The target was a rubrerythrin diiron-binding domain-containing protein from a Pseudomonadota bacterium.

Target sequence: MSILFSASEIITMAIEVEKNGLNFYRAMVAKTKNEKAKTIFSFLATEETQHIKTFRELLKDLSPVAMSHTAEAEYNSYLNALTSSRIFTPDVDMDKLVKEIKDDIGAVDIAIKAEQESILFYYELREQTKAESRANIEAIIEEEKMHFAKLTQLKADLAKKQ

Starting minibinder: MKFEDMSPEERRAFKESTIKELKEYIARKGEDLPFYTRMLENLQEIGDDDELLFELAAAIGAMLAQ

Co-folded model of the target and the binder:
């Protein structure tokens, strides 16, 4: 009952979320007619595979970070909220999600939200990780920030297009 | 078809065919080379038996098919 969110479970969830992101981006590449969007979604799909590879290596070298006893219950509630509110939860109905997307802007909005959610989640994962392992997570956070910026620009470009 | 329906030889052939097509695409393109180069590196690094291979190669293949 009280063994929720061990370091191993957190990283395993991150892997499943990244796999769902990969599947989402693959579906968007097949669906969009916009050449720039195809390129960006394909790039994001490849980035998700690199993030999964990084998380698999972290899982092998687990470096648990002890949390203070006073904050454990409230912090676990926060982590539960973060993971359960993500678009790409392990139980996401990907077919339904993709089917409900009506245009490229809708797809990009989902991608932007997913990148923002990842940034928040990976900052918390970084705090759970030993200092010597944090560099890998920090690199992923910086990549997610770049993805967010590229997607924001893509959205602006799509909104201006005739 | 599906990753699970592919023999090890079919998986390797799908991976290598996608790599070849992406290299040819990069050779023709004058723009967005960092994106395509990164895609190629990721595709080359993924293992033949990694369950993610199909999803990755399918995404790249769909981009190349336009």
């Amino acid at each position: 009952m009280s063994i929720l969110f061990s370091a191993s479970e957190i990283i395993t969830m991150a892997i499943e979320v990244e796999k769902n992101g990969l599947n989402f981006y693959r579906a968007m590449v097949a669906k969009t007619k916009n050449e720039k969007a195809k390129t960006i979604f394909s790039f994001l799909a490849t980035e998700e595979t690199q993030h999964i590879k990084t998380f698999r290596e972290l899982l092998k070298d687990l470096s648990p970070v002890a949390m203070s006893h006073t904050a454990e219950a409230e912090y676990n509630s926060y982590l539960n909220a973060l993971t359960s509110s993500r678009i790409f939860t392990p139980d996401v109905d990907m077919d339904k999600l993709v089917k409900e997307i009506k245009d490229d802007i809708g797809a990009v909005d989902i991608a932007i939200k997913a990148e923002q959610e990842s940034i928040l989640f990976y900052y918390e994962l970084r705090e759970q990780t030993k200092a010597e392992s944090r560099a890998n997570i920090e690199a992923i956070i910086e990549e997610e920030k770049m993805h967010f910026a590229k997607l924001t620009q893509l959205k602006a470009d799509l909104a201006k297009k005739q | 078809m599906k990753f699970e329906d592919m023999s090890p030889e079919e998986r390797r052939a799908f991976k290598e065919s996608t790599i070849k097509e992406l290299k040819e695409y990069i050779a023709r393109k004058g723009e967005d080379l960092p994106f395509y180069t990164r895609m190629l590196e990721n595709l080359q690094e993924i293992g033949d038996d990694d369950e993610l291979l199909f999803e990755l190669a399918a995404a790249i293949g769909a981009m190349l098919a336009q």

All structures and binding effects described here were computed, and none was measured.

## Variant 1: F35M, E45D

These substitutions in the binder's second helix were computed to be favorable. Met35 kept the old phenylalanine's packing against target Thr39 and Phe43, though not Lys150. Asp45 retained the salt bridge to target Lys53 and added hydrogen bonds with Gln50 and, through the backbone, Lys53. The shorter acid may have suited this polar patch, but neither change was tested alone. The variant became the incumbent.

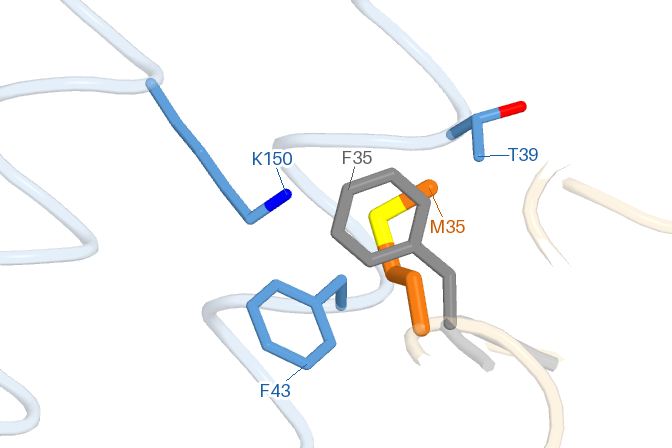
F35M beside target Thr39, Phe43 and Lys150, with the old side chain gray, the new one orange and target residues blue. Throughout, dashed lines are the polar contacts of just the one model drawn; the text follows the consensus of the predictions, so the two can differ.

## Variant 2: D50S, E55M, A59N

This combination was computed to be unfavorable and was discarded. In the loop before the binder's third helix, Ser50 gave up the salt bridge to target Arg56. Within that helix, Met55 still packed against target Leu22 but could not pair with Arg26. Asn59 lay against Arg26 and hydrogen-bonded to target Ser42, apparently too little to offset the lost charge pairs.

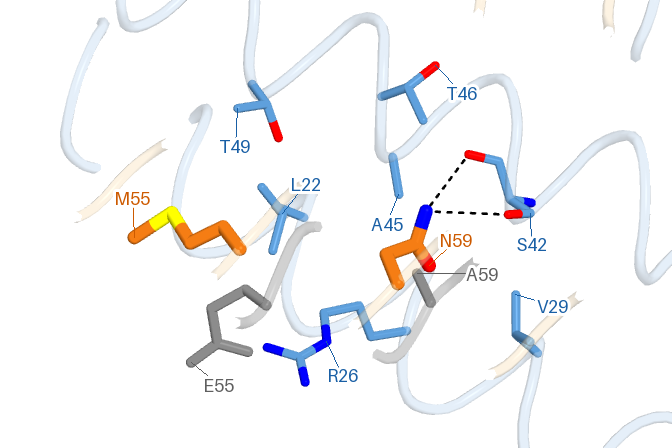
A59N and E55M among target Leu22, Arg26, Val29, Ser42, Ala45, Thr46 and Thr49.

## Variant 3: I46L, A62Y

The effect of this pair was computed to be favorable, and both were carried forward. Ala62, in the binder's third helix, had only grazed target Val29 and Lys38, whereas Tyr62 packed against Arg26, Val29 and Ala30. An aromatic ring can cover small nonpolar residues and the hydrocarbon stem of an arginine, which makes it the likelier contributor. Leu46, in the loop after the second helix, remained peripheral, brushing target Lys53 as well as Thr49.

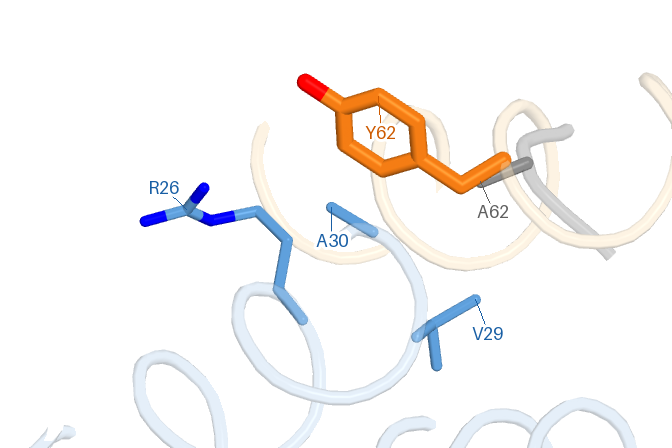
A62Y with target Arg26, Val29 and Ala30.

## Variant 4: D50Q, E55A, A58N

These three were computed to be strongly unfavorable, so the incumbent stood. No reliable binding arrangement emerged, leaving the new contacts unknown. In the incumbent, binder Asp50 and Glu55 had paired with target Arg56 and Arg26, while Ala58, in the third helix, rested against Arg26. Neutralizing both acids was a plausible cause, although the larger, polar Asn58 could also have interfered.

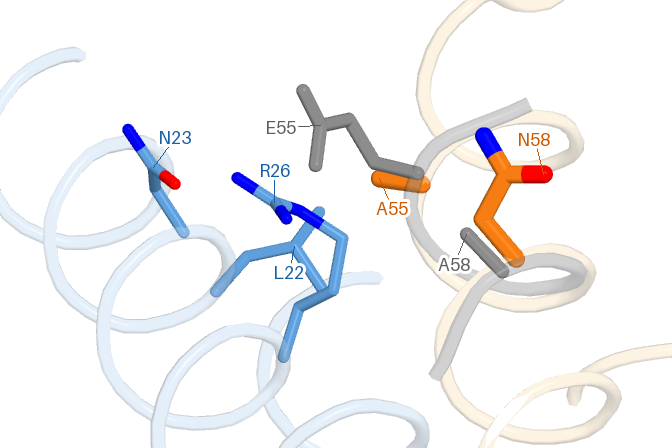
E55A and A58N, laid onto the incumbent's pose, near target Leu22, Asn23 and Arg26.

## Variant 5: R38I, E51Y, E55Y

The variant was computed to be highly unfavorable and was dropped. Its position on the target could not be modelled with confidence. Arg38, in the binder's second helix, had packed against target Phe43 and formed salt bridges with Glu47 and Glu143. In the third helix, Glu51 had paired with target Lys19 and Arg56, and Glu55 with Arg26. The uncharged replacements could preserve none of that pairing, which probably undermined both helices.

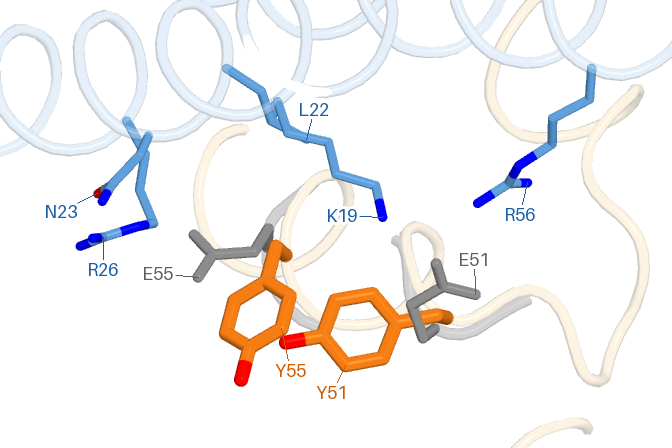
E55Y and E51Y, laid onto the incumbent's pose, with target Lys19, Leu22, Asn23, Arg26 and Arg56.

## Variant 6: S7T, G47P

Together these were computed to be about neutral, and neither was kept. Both binder positions lay in loops and had no persistent target contact before or after. Even exchanging flexible glycine for rigid proline seemed tolerated in this pairing.

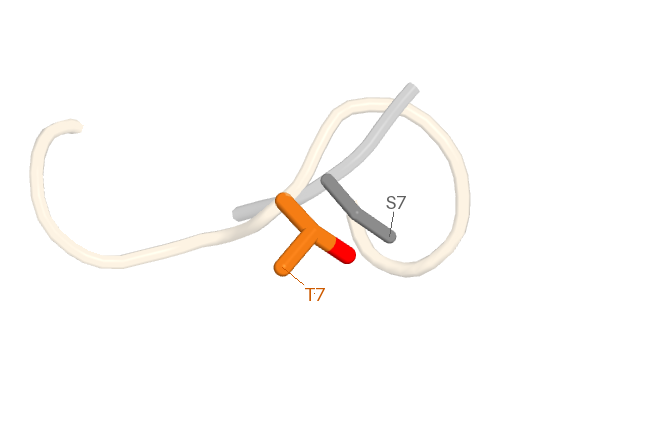
S7T, with no target residue close enough to draw.

## Variant 7: D45N, E51D

Conservative as they were, these substitutions were computed to be unfavorable and were set aside. Binder Asn45 retained the backbone hydrogen bond with target Lys53 but lost the salt bridge to it, along with the hydrogen bond to Gln50. Binder Asp51 still paired with target Lys19 and Arg56. That pointed to the missing charge at position 45, without excluding a cost from the shorter acid at 51.

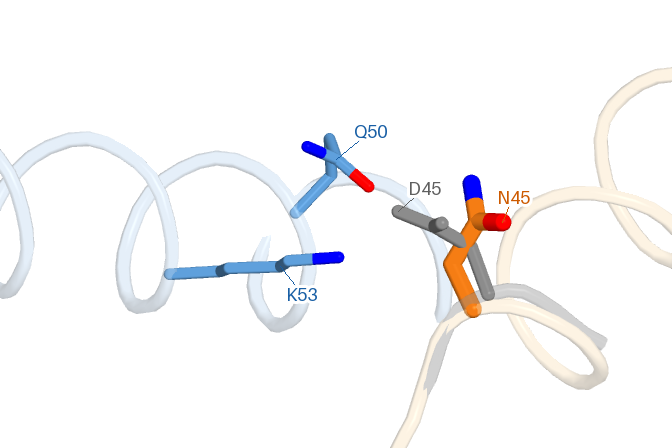
D45N next to target Gln50 and Lys53.

## Variant 8: R38Y, E55D, Y62R

A strongly unfavorable result was computed for this set, and the incumbent remained. There was no trustworthy pose to inspect. Binder Tyr38 lacked the charge that had engaged target Glu47 and Glu143, and Arg62 put a positive charge where a ring had covered target Arg26. Either could have been costly. Asp55 conserved its predecessor's charge, and its own effect could not be separated out.

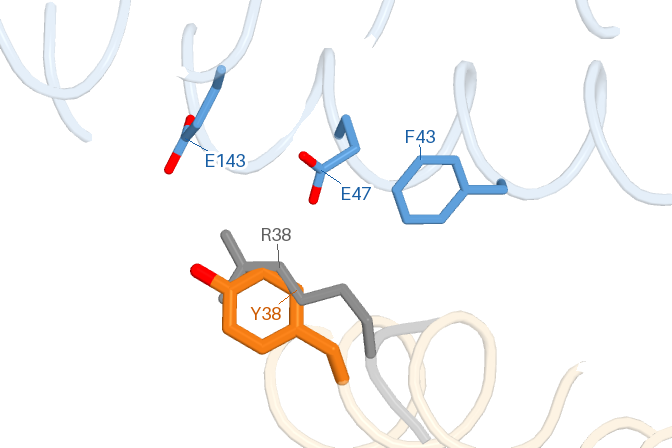
R38Y, laid onto the incumbent's pose, beside target Phe43, Glu47 and Glu143.

## Variant 9: D45W, L46W

Adjacent tryptophans at the end of the binder's second helix were computed to be very unfavorable and were rejected. Trp45 packed against target Gln50 and Lys53, and Trp46 against Thr49 and Lys53. However, Asp45's salt bridge and hydrogen bonds disappeared, as did binder Glu51's pairing with target Lys19 and Arg56. Bulk seemed a poor exchange for charge complementarity on this polar surface.

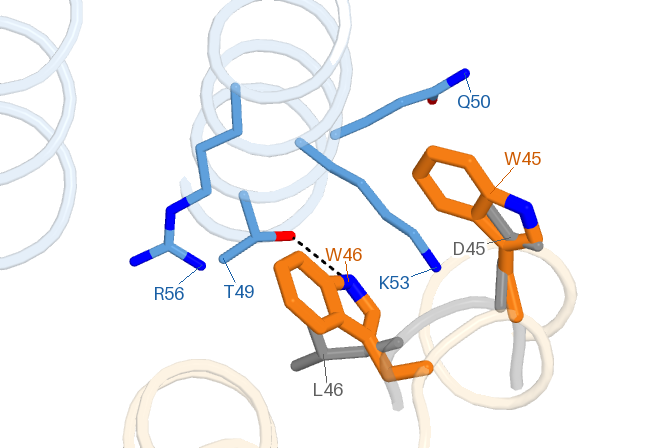
D45W and L46W with target Thr49, Gln50, Lys53 and Arg56.

## Variant 10: L56M, A59V

These substitutions in the binder's third helix were computed to make little difference, leaving the incumbent in place. Met56 held on to target Thr46 and Thr49 but lost Ala45. Val59 reached Ala45 and Ser42 in addition to Arg26, which alanine had already touched. The neighbors may simply have redistributed the same nonpolar packing.

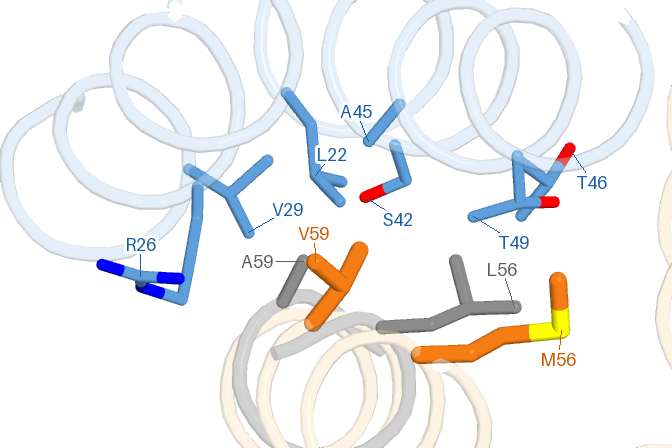
A59V and L56M among target Leu22, Arg26, Val29, Ser42, Ala45, Thr46 and Thr49.

## Variant 11: L46Q, E51K

This pair was computed to be markedly unfavorable and went no further. Binder Gln46 turned a light touch on target Thr49 into a hydrogen bond. Binder Lys51, though, made no lasting target contact where glutamate had paired with Lys19 and Arg56. Reversing the charge beside those basic residues was the more likely problem.

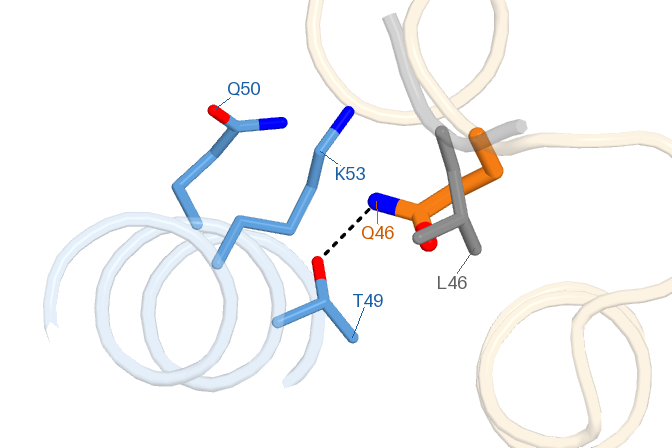
L46Q near target Thr49, Gln50 and Lys53.

## Variant 12: Y25R, D50A, A58T

The combination was computed to be unfavorable, so the incumbent was retained. Arg25, in the binder's first helix, lost tyrosine's faint contact with target Glu35 and Thr39, while Thr58 packed against target Arg26 as alanine had. Target Arg56 lost its salt bridges with binder positions 50 and 51. Binder Asp49 paired with it instead, but may not have compensated fully.

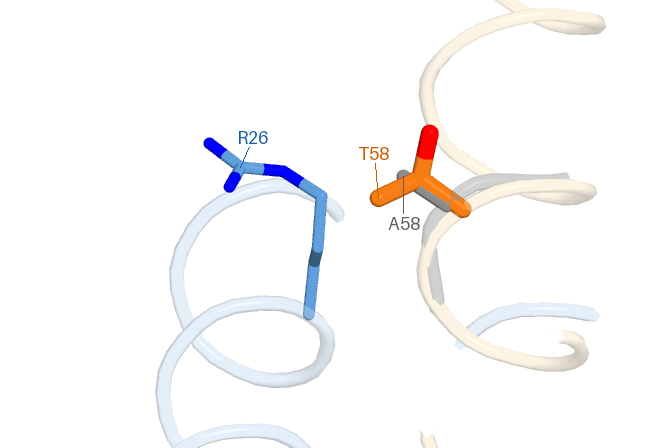
A58T against target Arg26.

## Variant 13: M35N, M39Y

Replacing these methionines in the binder's second helix was computed to be strongly unfavorable, and the variant was discarded. Met35 had packed against target Thr39, Ile40, Phe43 and Lys150, but Asn35 only skimmed Phe43. Tyr39 left target Ser42 and Phe43, packing against Thr46 and Gln50 and hydrogen-bonding to Glu47. The binder shifted, and its Arg38 also came off Phe43. Flexible nonpolar side chains around that ring seemed to have helped seat the helix.

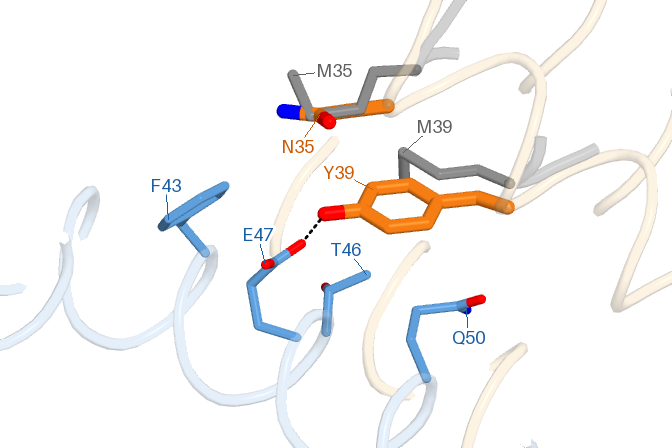
M39Y and M35N with target Phe43, Thr46, Glu47 and Gln50, the old binder laid onto the new pose.

## Variant 14: M35F, A59L

These hydrophobic exchanges were computed to be highly unfavorable, and neither was adopted. The restored binder Phe35 touched the same target residues as methionine, and Leu59 added target Val29 to its Arg26 contact. Elsewhere, binder Leu52 and Leu56 lost target Lys19 and Ala45, respectively. Leucine at 59 may have crowded a site that tolerated valine, but the contacts did not explain so large a drop.

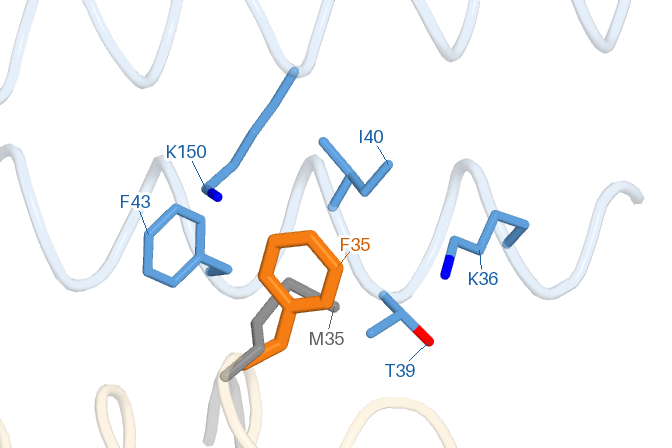
M35F with target Lys36, Thr39, Ile40, Phe43 and Lys150.

## Variant 15: G30K, L53M, E55D

This set was computed to be favorable and became the new incumbent. Neither binder position 30, in a loop, nor 53, in the third helix, contacted the target steadily before or after. Asp55 preserved glutamate's packing against target Leu22 and its salt bridge to Arg26. Elsewhere, binder Asp32 gained a salt bridge with target Lys36, and Leu46 and Leu52 packed against Lys53 and Arg56, while Met39 lost Thr46 and Asn42 lost its hydrogen bonds there. The benefit may have come from subtle repositioning and could not be assigned to one substitution. It did suggest that Asp55 had not been the main trouble in variant 8.

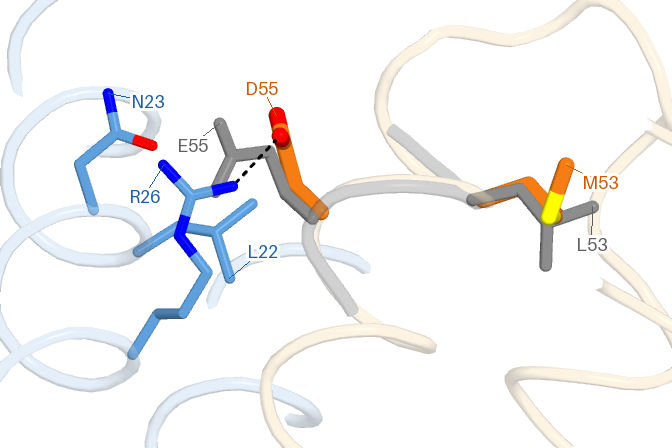
E55D and L53M with target Leu22, Asn23 and Arg26.

## Variant 16: S7T, A13E

The outcome here was computed to be strongly unfavorable, and the incumbent held. Neither the binder's loop position 7 nor position 13 in its first helix made steady target contact in either form, so the interface offered no explanation. Thr7 had been tolerated in variant 6, which cast some suspicion on Glu13, though the background differed.

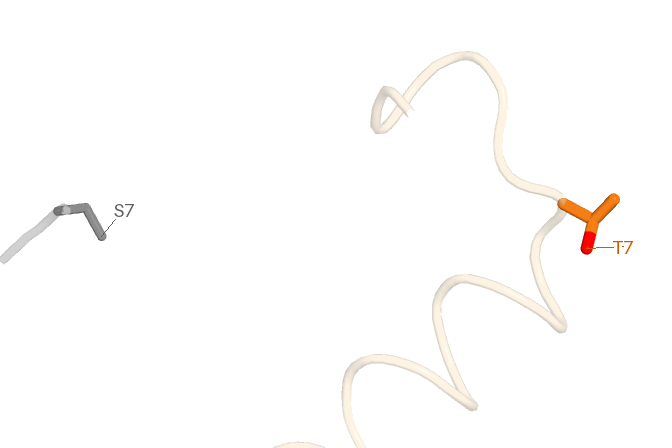
S7T, with the old binder laid onto the new pose and no target residue near enough to draw.

## Variant 17: L33E, D50S

These substitutions were computed to be very unfavorable and were not retained. Ser50 again gave up the salt bridge to target Arg56, and binder Leu52 also lost its packing there. Position 33, in the binder's second helix, had no steady target contact as either residue, but neighboring Asp32 lost its pairing with target Lys36. A charge in place of leucine may have disturbed the binder's own packing.

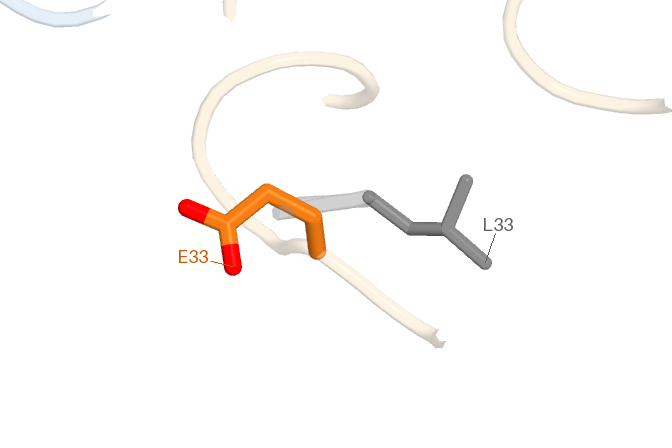
L33E, with no target residue within drawing range.

## The resulting design

Variant 15 was the best overall, carrying G30K, F35M, E45D, I46L, L53M, E55D and A62Y. It was computed to be far more favorable than the start, with a confidently predicted interface.

Final sequence: MKFEDMSPEERRAFKESTIKELKEYIARKKEDLPMYTRMLENLQDLGDDDELMFDLAAAIGYMLAQ

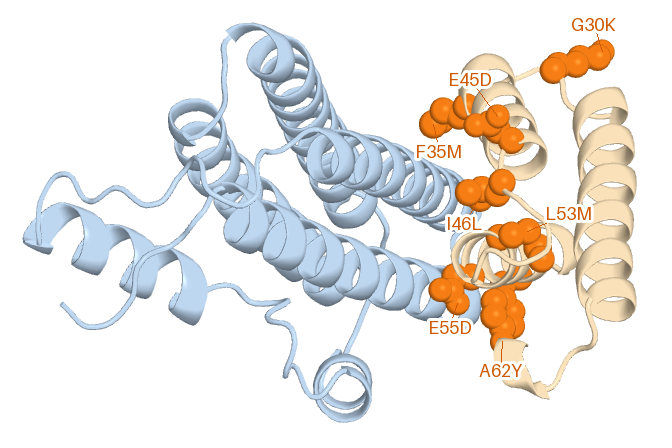
The final complex, with the target pale blue, the binder pale orange and side chains that differ from the start as orange spheres.

The predictions favored nonpolar packing supported by complementary charges. On the binder's second helix, that meant Met35 and Met39 around target Thr39 and Phe43, Tyr36 hydrogen-bonded to Thr39, and Arg38 paired with Glu47. On the third, it meant Leu52 against target Ile52, Leu56 over Ala45, Thr46 and Thr49, Met63 against Lys38 and Ser42, a small residue at 59, and Tyr62 across Arg26, Val29 and Ala30.

Acids were preferred at binder positions 45, 50 and 55, facing target Lys53, Arg56 and Arg26, and Asp32 added a pairing with Lys36. Glu51 also looked worth keeping, although its salt bridges were not evident in the final model.

Because substitutions always came in groups, these preferences remained inferences. The predictions argued against neutralizing or reversing the interface charges, placing tryptophans at 45 and 46, or putting polar groups at 35 and 39. They also urged caution with large side chains at 59 and new acids at 13 or 33, even though those last positions made no steady contact with the target.